Q: The target is a winged helix-turn-helix transcriptional regulator.

Target sequence: MINKILSCVEKWSELSERQKEILRLLKENPRITRAKLSEKLGINPSAVQKHLEKLKAIGLIKRIGPAKGGYWKVLEDEN

Starting binder: SKRRSRRLKRRQRRRLKRLIRILIKIARRMLKAKSKKEEKRIEEKEINKLVKSPKIRKLVKEVFNVSDSKVRRNLRDMLFLVKANLQ

A model of the two together, with the target as the first chain:
Amino acid sequence: MINKILSCVEKWSELSERQKEILRLLKENPRITRAKLSEKLGINPSAVQKHLEKLKAIGLIKRIGPAKGGYWKVLEDEN
Amino acid sequence: SKRRSRRLKRRQRRRLKRLIRILIKIARRMLKAKSKKEEKRIEEKEINKLVKSPKIRKLVKEVFNVSDSKVRRNLRDMLFLVKANLQ
């Protein structure tokens, strides 16, 4: 358990402040749009999408439901 | 490339493990809370205690590579991750 949590925290610690802010915004509003994230972060939507793909690839978020109408779930690392 | 992920030093990992054990205790109390209001109360009170510790502030700044003004936010985020891993 502690080693699993440590691994998750280490992945979190490697994120940029922008990526950490994205996770915080997703936690507060799992249905937040890329446009709203772009507005809040002051970066274009394609940059937002790249950050979301990175967070998904390392297992910190998961898309639940369809691209339109779904939401982001903030997850712990598997295993 | 200069973008390879930073690894924590051994000393930092040991200290981070200690902080995580503290956060696990806090997260378990939050999970036992009878309401969201009580849960938020526990979180704020415990985060306030942690932010006051010079050792914890230094550890968070070193681990997350952030300024002192970001310590509270990163502790909150870490507590969220710990709590998520207990469920």
């Amino acid at each position: 358990m502690i080693n699993k949590i440590l691994s998750c925290v280490e992945k979190w610690s490697e994120l940029s402040e922008r990526q950490k802010e994205i996770l915080r915004l997703l936690k507060e509003n799992p249905r937040i749009t890329r446009a709203k994230l772009s507005e809040k972060l002051g970066i274009n939507p394609s940059a937002v999408q790249k950050h979301l793909e990175k967070l998904k690839a390392i297992g910190l978020i998961k898309r639940i439901g369809p691209a339109k109408g779904g939401y982001w779930k903030v997850l712990e690392d598997e295993n | 490339s200069k973008r390879r992920s930073r690894r924590l030093k051994r000393r930092q990992r040991r200290r981070l493990k200690r902080l995580i054990r503290i956060l696990i205790k806090i997260a378990r109390r939050m999970l036992k809370a009878k309401s969201k209001k009580e849960e938020k109360r526990i979180e704020e009170k415990e985060i306030n205690k942690l932010v006051k510790s010079p050792k914890i502030r230094k550890l968070v700044k070193e681990v997350f590579n952030v300024s002192d003004s970001k310590v509270r936010r990163n502790l909150r985020d870490m507590l969220f991750l710990v709590k998520a891993n207990l469920q």

A: All structures and outcomes here come from computational prediction, and none is measured.

Q: In binder helix 3, V63 only grazes target S13. What does V63Y do?

A: Predicted binding is essentially unchanged, so the start remains the working design. Tyrosine rests against target S13, but binder S5 and L8 lose contact with target E14 and E10, which may cancel any benefit.

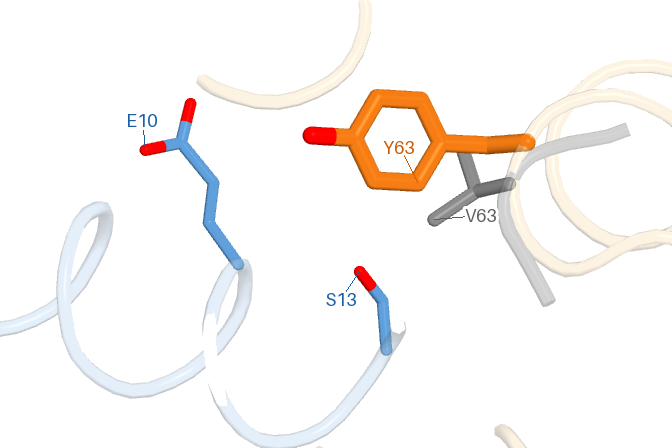
V63Y near target E10 and S13, with the old side chain gray, the new one orange and target residues blue. These views use one predicted model apiece and draw its polar contacts as dashes; a bond that most other predictions lack is treated as absent in the text.

Q: Binder R73, in helix 4, lies near another positive charge, target R24. What about R73N?

A: The modelled interaction stays about the same, and the edit is dropped. Asparagine removes the like charge but hardly reaches target R24, suggesting that the repulsion costs little.

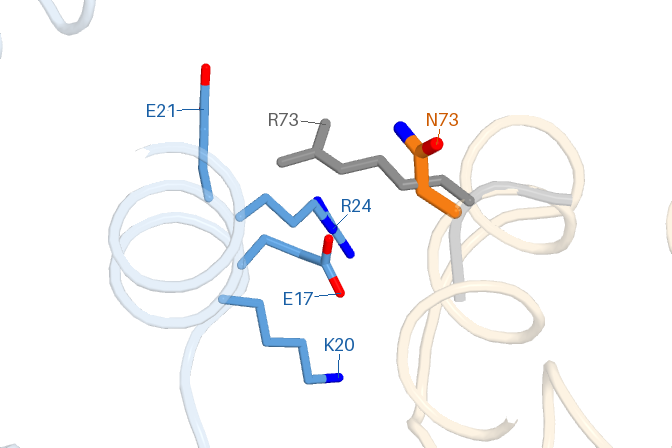
R73N with target E17, K20, E21 and R24.

Q: One mutant combines R21K in helix 1 with L81F and V82T in helix 4. The old residues touch target I2, W12 and, faintly, I5, respectively. What happens?

A: Predicted binding is about level, and none is kept. Lysine still meets target I2, phenylalanine adds target L75, and threonine settles against target I5. Binder I20 loses target I2, perhaps offsetting those additions.

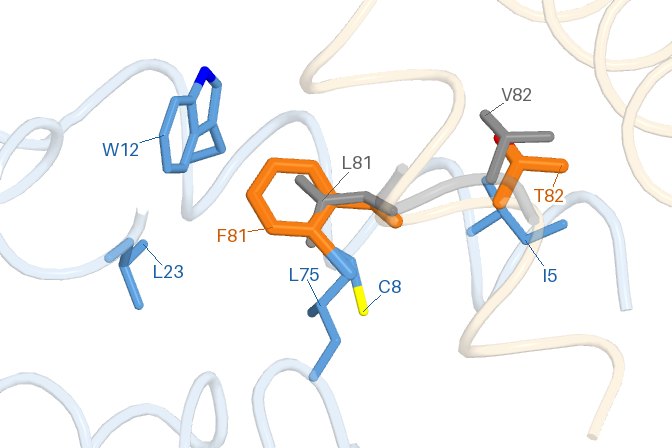
L81F and V82T with target I5, C8, W12, L23 and L75.

Q: And V60I and F64I in helix 3, with N85I in helix 4? Binder V60 has no stable contact, F64 lies against target W12 and S13, and N85 meets target I5.

A: This is a far better predicted binder and becomes the working design. Binder I85 reaches target C8 as well as I5, I64 keeps the same partners, and I60 still has none. Binder R73 also gains a salt bridge to target E17, and binder D77 settles against target R24. Replacing a polar amide with a hydrophobic side chain plausibly suits the nonpolar patch at target I5 and C8, though no single edit can take the credit.

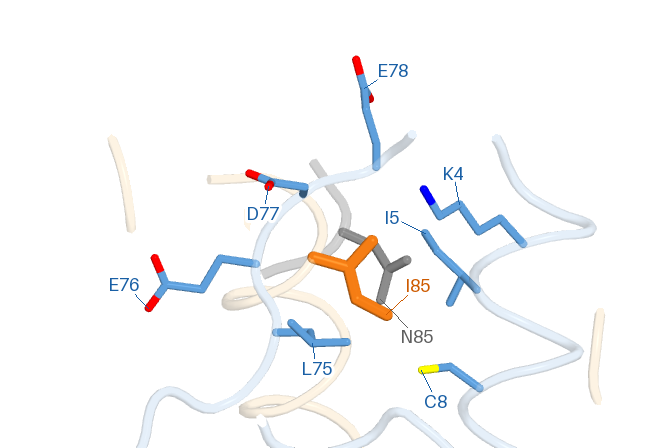
N85I with target K4, I5, C8, L75, E76, D77 and E78.

Q: Binder D77, in helix 4, touches target W12 and forms a salt bridge with target R24. How does D77N fare?

A: Predicted binding is greatly reduced, so aspartate stays. Asparagine keeps target W12 but loses R24, and binder R73 slips off that arginine too. Since the size hardly changes, the missing negative charge is the likely cause.

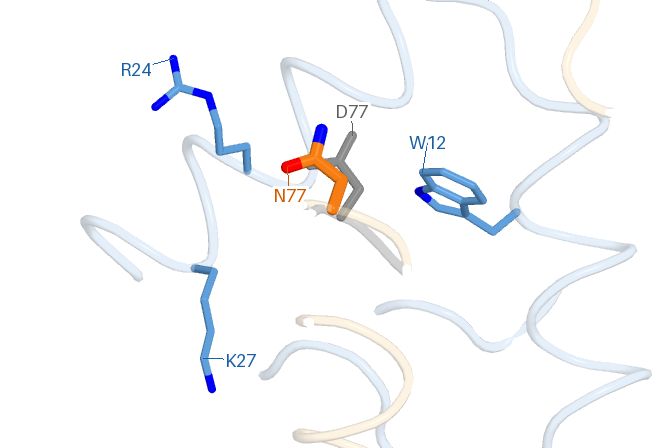
D77N with target W12, R24 and K27.

Q: What about I20Y, R73E and L81I? In helix 1, I20 touches target I2, I5, L6 and V9. Binder R73 meets target E17 and R24, and binder L81 covers target C8, V9 and W12.

A: The predicted loss is large, and the mutant is discarded. Glutamate pairs with target R24 instead of E17, and isoleucine adds target L75. Tyrosine loses target I2, while binder R13 and L16 come away from target L6. The bulky ring may displace helix 1, but the other edits could contribute.

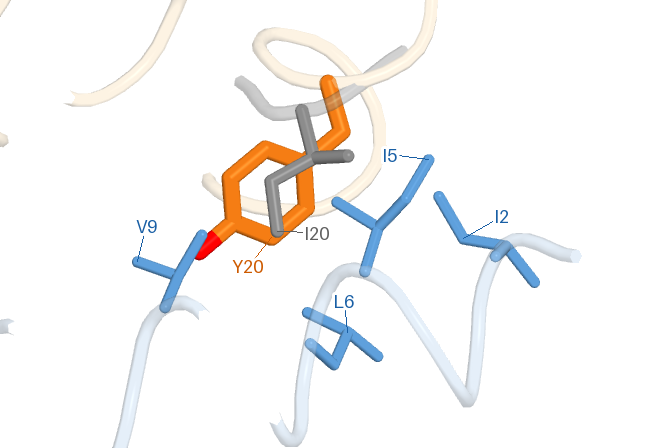
I20Y with target I2, I5, L6 and V9.

Q: Take K17Q in helix 1, with F80Q and A84G in helix 4. Binder K17 touches target I2 and L6 and hydrogen-bonds to target N3. Binder F80 rests on target K27 and V74, and A84 skims target V74 and L75. What follows?

A: The modelled interaction gets much weaker, so none carries forward. Binder Q17 retains only target I2, Q80 scarcely reaches target K27, and G84 only brushes target K27 and E76. Losing the aromatic packing may matter, as may glycine's tendency to loosen a helix.

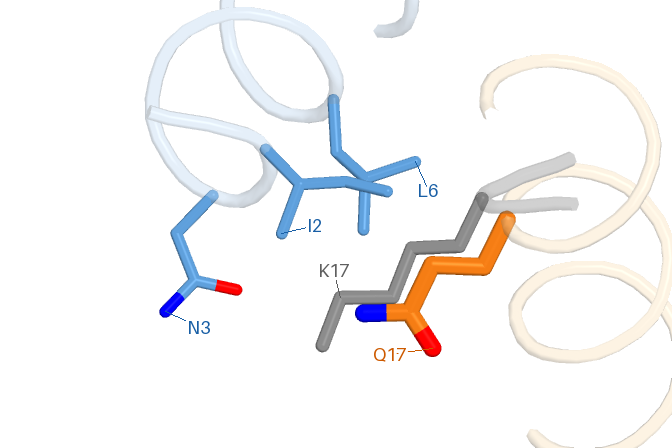
K17Q with target I2, N3 and L6.

Q: How about R21L, N74S and A84L? Binder R21 touches target I2, N74 in helix 4 meets target W12 and hydrogen-bonds to target K20, and A84 grazes target V74 and L75.

A: The set is computed to be strongly unfavorable and is dropped. Binder L21 keeps target I2 and L84 rests on target V74, but serine loses the hydrogen bond and most contact with target W12. That shorter side chain is a plausible cause, though it is not isolated.

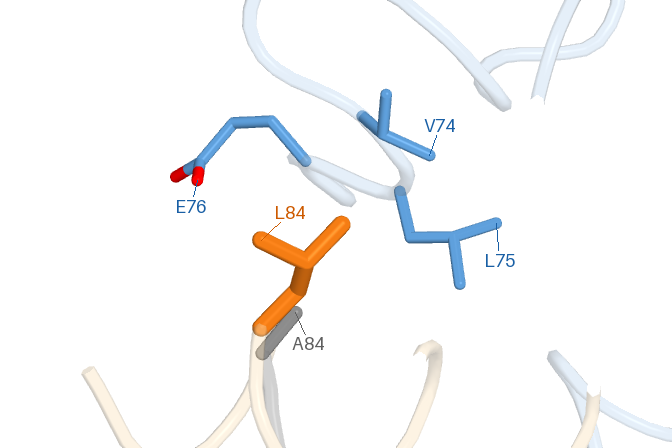
A84L with target V74, L75 and E76.

Q: Binder K70, in helix 4, lightly touches target E17. What does K70E do?

A: Predicted binding is reduced, and lysine stays. Glutamate puts a negative charge beside target E17, so repulsion is the likely reason. Binder L86 also loses target M1.

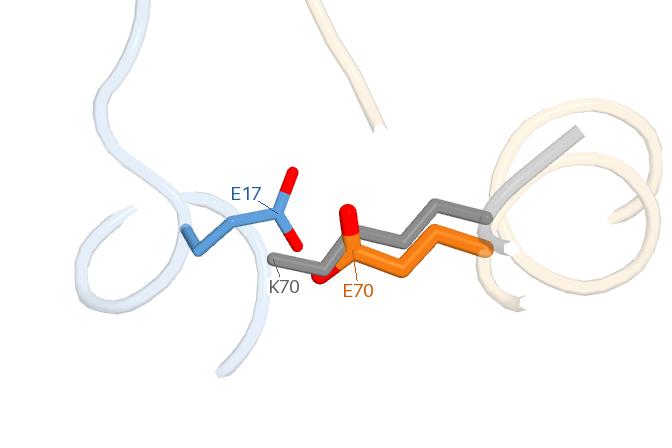
K70E beside target E17.

Q: What about D77Q, replacing the binder aspartate that meets target W12 and R24?

A: It is a much poorer predicted binder and is set aside. Glutamine retains target W12 but loses the salt bridge, and binder F80 leaves target V74. Neutral amides of both lengths fare badly, which points to the charge.

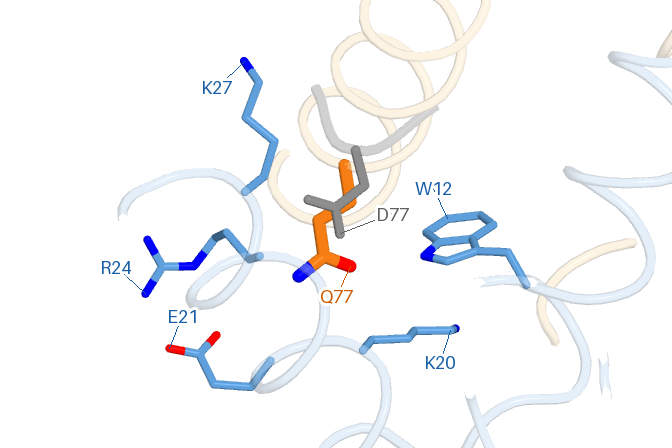
D77Q with target W12, K20, E21, R24 and K27.

Q: Binder I24, in helix 1, sits against target I5. How does I24L compare?

A: The modelled interaction gets weaker, so isoleucine stays. Leucine still touches target I5, but binder I20 loses target I2. The different branching may disturb the fit of neighboring side chains.

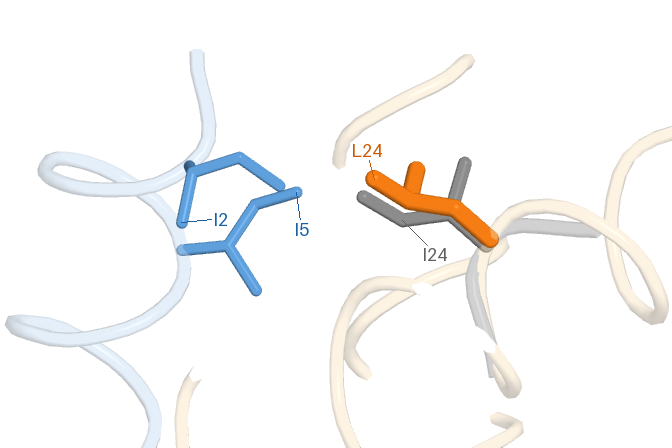
I24L with target I2 and I5.

Q: And A84K, where the binder's alanine just reaches target V74 and L75?

A: Predicted binding is improved, and A84K joins the working design. Lysine lies against target L75, probably using the nonpolar stretch of its side chain. Its charge may also suit the target's acidic tail, though no salt bridge appears there. The gain comes despite binder R73 losing its bridge to target E17 and binder D77 no longer resting against target R24.

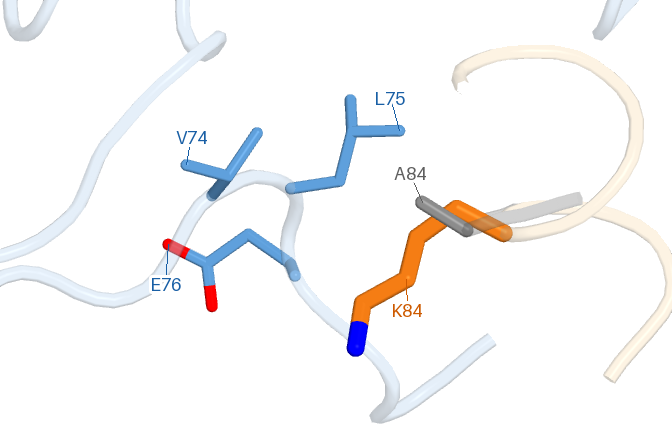
A84K with target V74, L75 and E76.

Q: Binder L81 now touches target W12 and L75. What does L81Y do?

A: It is computed to be unfavorable, and leucine stays. Tyrosine keeps both partners and adds target V74, so the contacts do not explain the result. Its hydroxyl may be awkward to bury, given that phenylalanine is tolerated in an earlier combination.

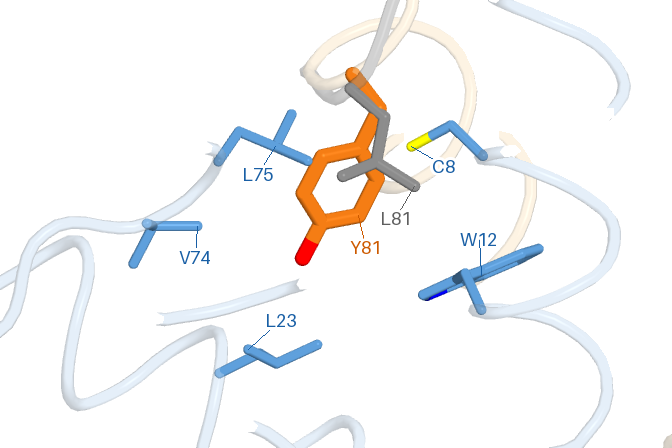
L81Y with target C8, W12, L23, V74 and L75.

Q: Consider R13N, K17Y and I64W. In helix 1, R13 touches target L6 and forms a salt bridge with target E10. Binder K17 meets target I2, and I64 meets target W12 and S13. What is the result?

A: A large predicted loss, so none is kept. Asparagine has no lasting contact, tyrosine moves to target L6, and binder I20 and R21 lose target I2. Tryptophan keeps the old partners and adds target V9, hydrogen-bonding to its backbone. The lost salt bridge or crowding by the larger rings may outweigh that addition.

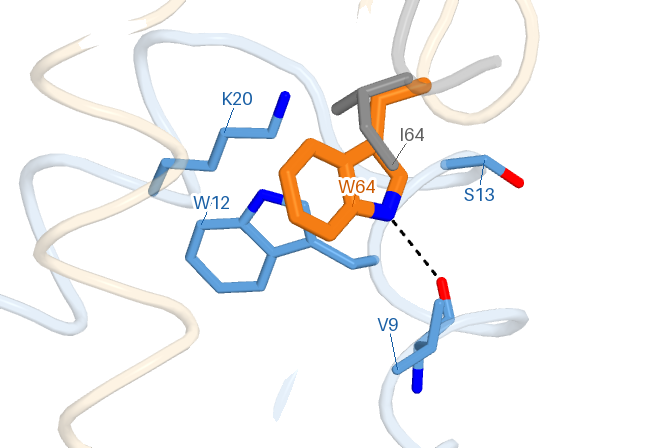
I64W with target V9, W12, S13 and K20.

Q: What about Q12E, I64F and F80W? Binder Q12, in helix 1, has no regular partner, I64 touches target W12 and S13, and F80 touches target K27 and V74.

A: This is a poorer predicted binder, and the working design stands. Glutamate makes no stable contact, phenylalanine keeps the same partners, and tryptophan spreads onto target W12 and L75. Binder L16 and I20 lose target V9, which binder M78 and L81 pick up, and binder N74 loses target W12. The larger rings may shift how the helices sit.

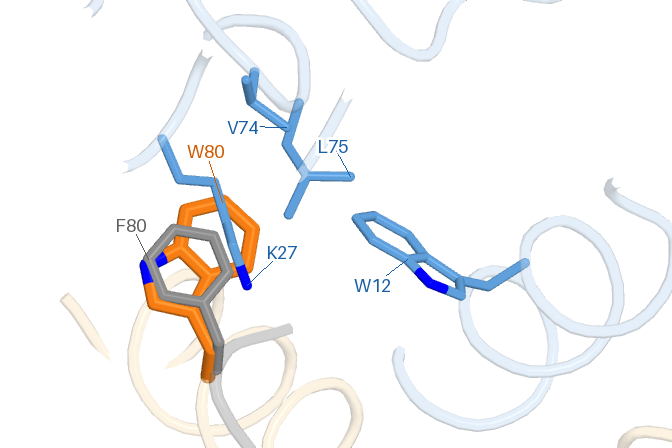
F80W with target W12, K27, V74 and L75.

Q: And R21Q, F80D and V82M? Binder R21 rests on target I2, F80 on target K27 and V74, and V82 on target I5.

A: Predicted binding is sharply reduced, and all are dropped. Methionine keeps target I5, but glutamine only grazes target I2. Aspartate loses target V74 and hardly meets K27 despite the opposite charge, suggesting that this spot favors nonpolar bulk.

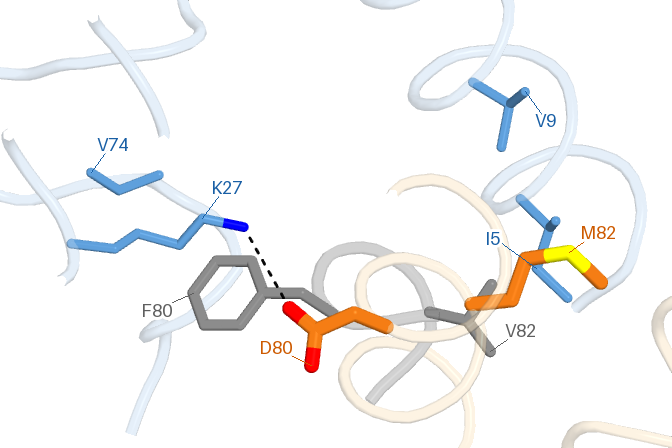
F80D and V82M with target I5, V9, K27 and V74.

Q: Another mutant has N74L, F80D and I85K. Binder N74 touches target W12 and hydrogen-bonds to target E17 and K20. Binder F80 meets target K27 and V74, and I85 covers target K4, I5 and C8. How does it fare?

A: It is a far poorer predicted binder and is discarded. Its placement on the target is too uncertain to describe new contacts. Removing a hydrogen-bonding amide while putting charges at hydrophobic positions could account for the loss.

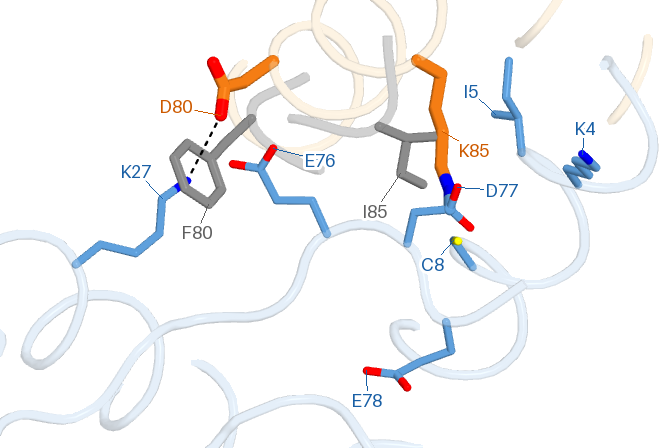
I85K and F80D with target K4, I5, C8, K27, E76, D77 and E78.

Q: In the current working design, V63 has no consistent target contact. What does V63Y do here?

A: The modelled interaction gets weaker, so valine stays. Tyrosine merely brushes target E10, which offers no clear explanation. The same edit is neutral in the starting binder, so its effect seems to depend on the surrounding sequence.

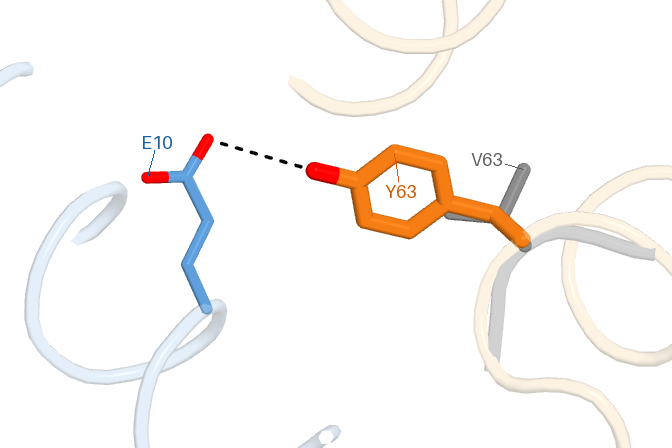
V63Y near target E10.

Q: Binder K84 lies against target L75. What about K84T?

A: It brings a predicted loss, and lysine is retained. Threonine also touches target L75, so contact alone does not separate them. Lysine's reach, charge or greater preference for helices may be responsible.

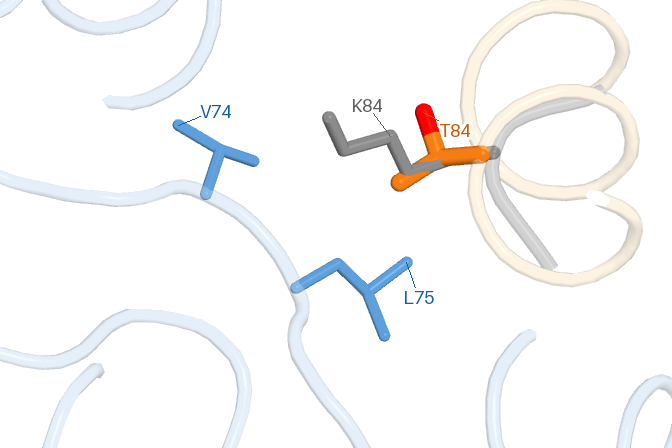
K84T with target V74 and L75.

Q: Which design is best overall?

A: The one carrying V60I, F64I, A84K and N85I. It is a far better predicted binder than the start, with a confidently modelled interface.

Final binder: SKRRSRRLKRRQRRRLKRLIRILIKIARRMLKAKSKKEEKRIEEKEINKLVKSPKIRKLIKEVINVSDSKVRRNLRDMLFLVKKILQ

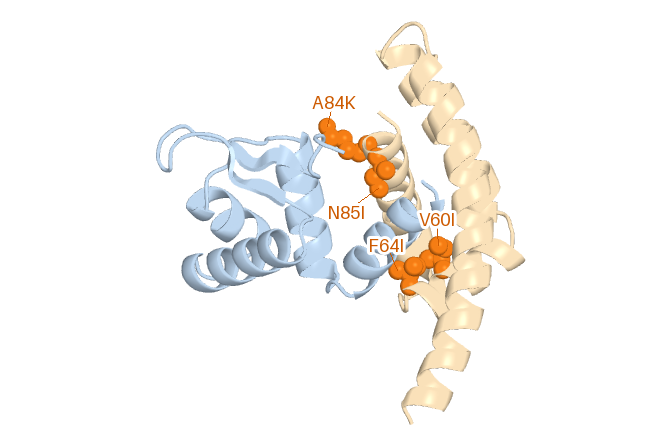
The final complex, with the target pale blue, the binder pale orange and side chains that differ from the start as orange spheres.

Q: What does this target want from a binder?

A: The predictions favor closely fitted hydrophobic side chains. Binder L16, I20 and I24 cover target I2, I5, L6 and V9, while binder I85 sits at target I5 and C8. Binder I64 and L81 flank target W12, and binder F80 lays its ring against target K27 and V74. Much of this evidence comes from combined edits, so individual contributions are uncertain.

Around that core, single edits support aspartate at binder position 77 near target R24, although that salt bridge is not evident in the final model. They also favor lysine at 84 against target L75, and lysine over glutamate at 70 beside target E17. Combined edits suggest keeping binder R13 for its salt bridge to target E10, and binder N74 for its hydrogen bonds to target E17 and K20.

On the binder, the predictions argue against neutral amides at 77, leucine at 24, threonine at 84 and tyrosine at 63 or 81. More tentatively, they disfavor large rings at 20 or 64 and polar or charged side chains at 80 or 85.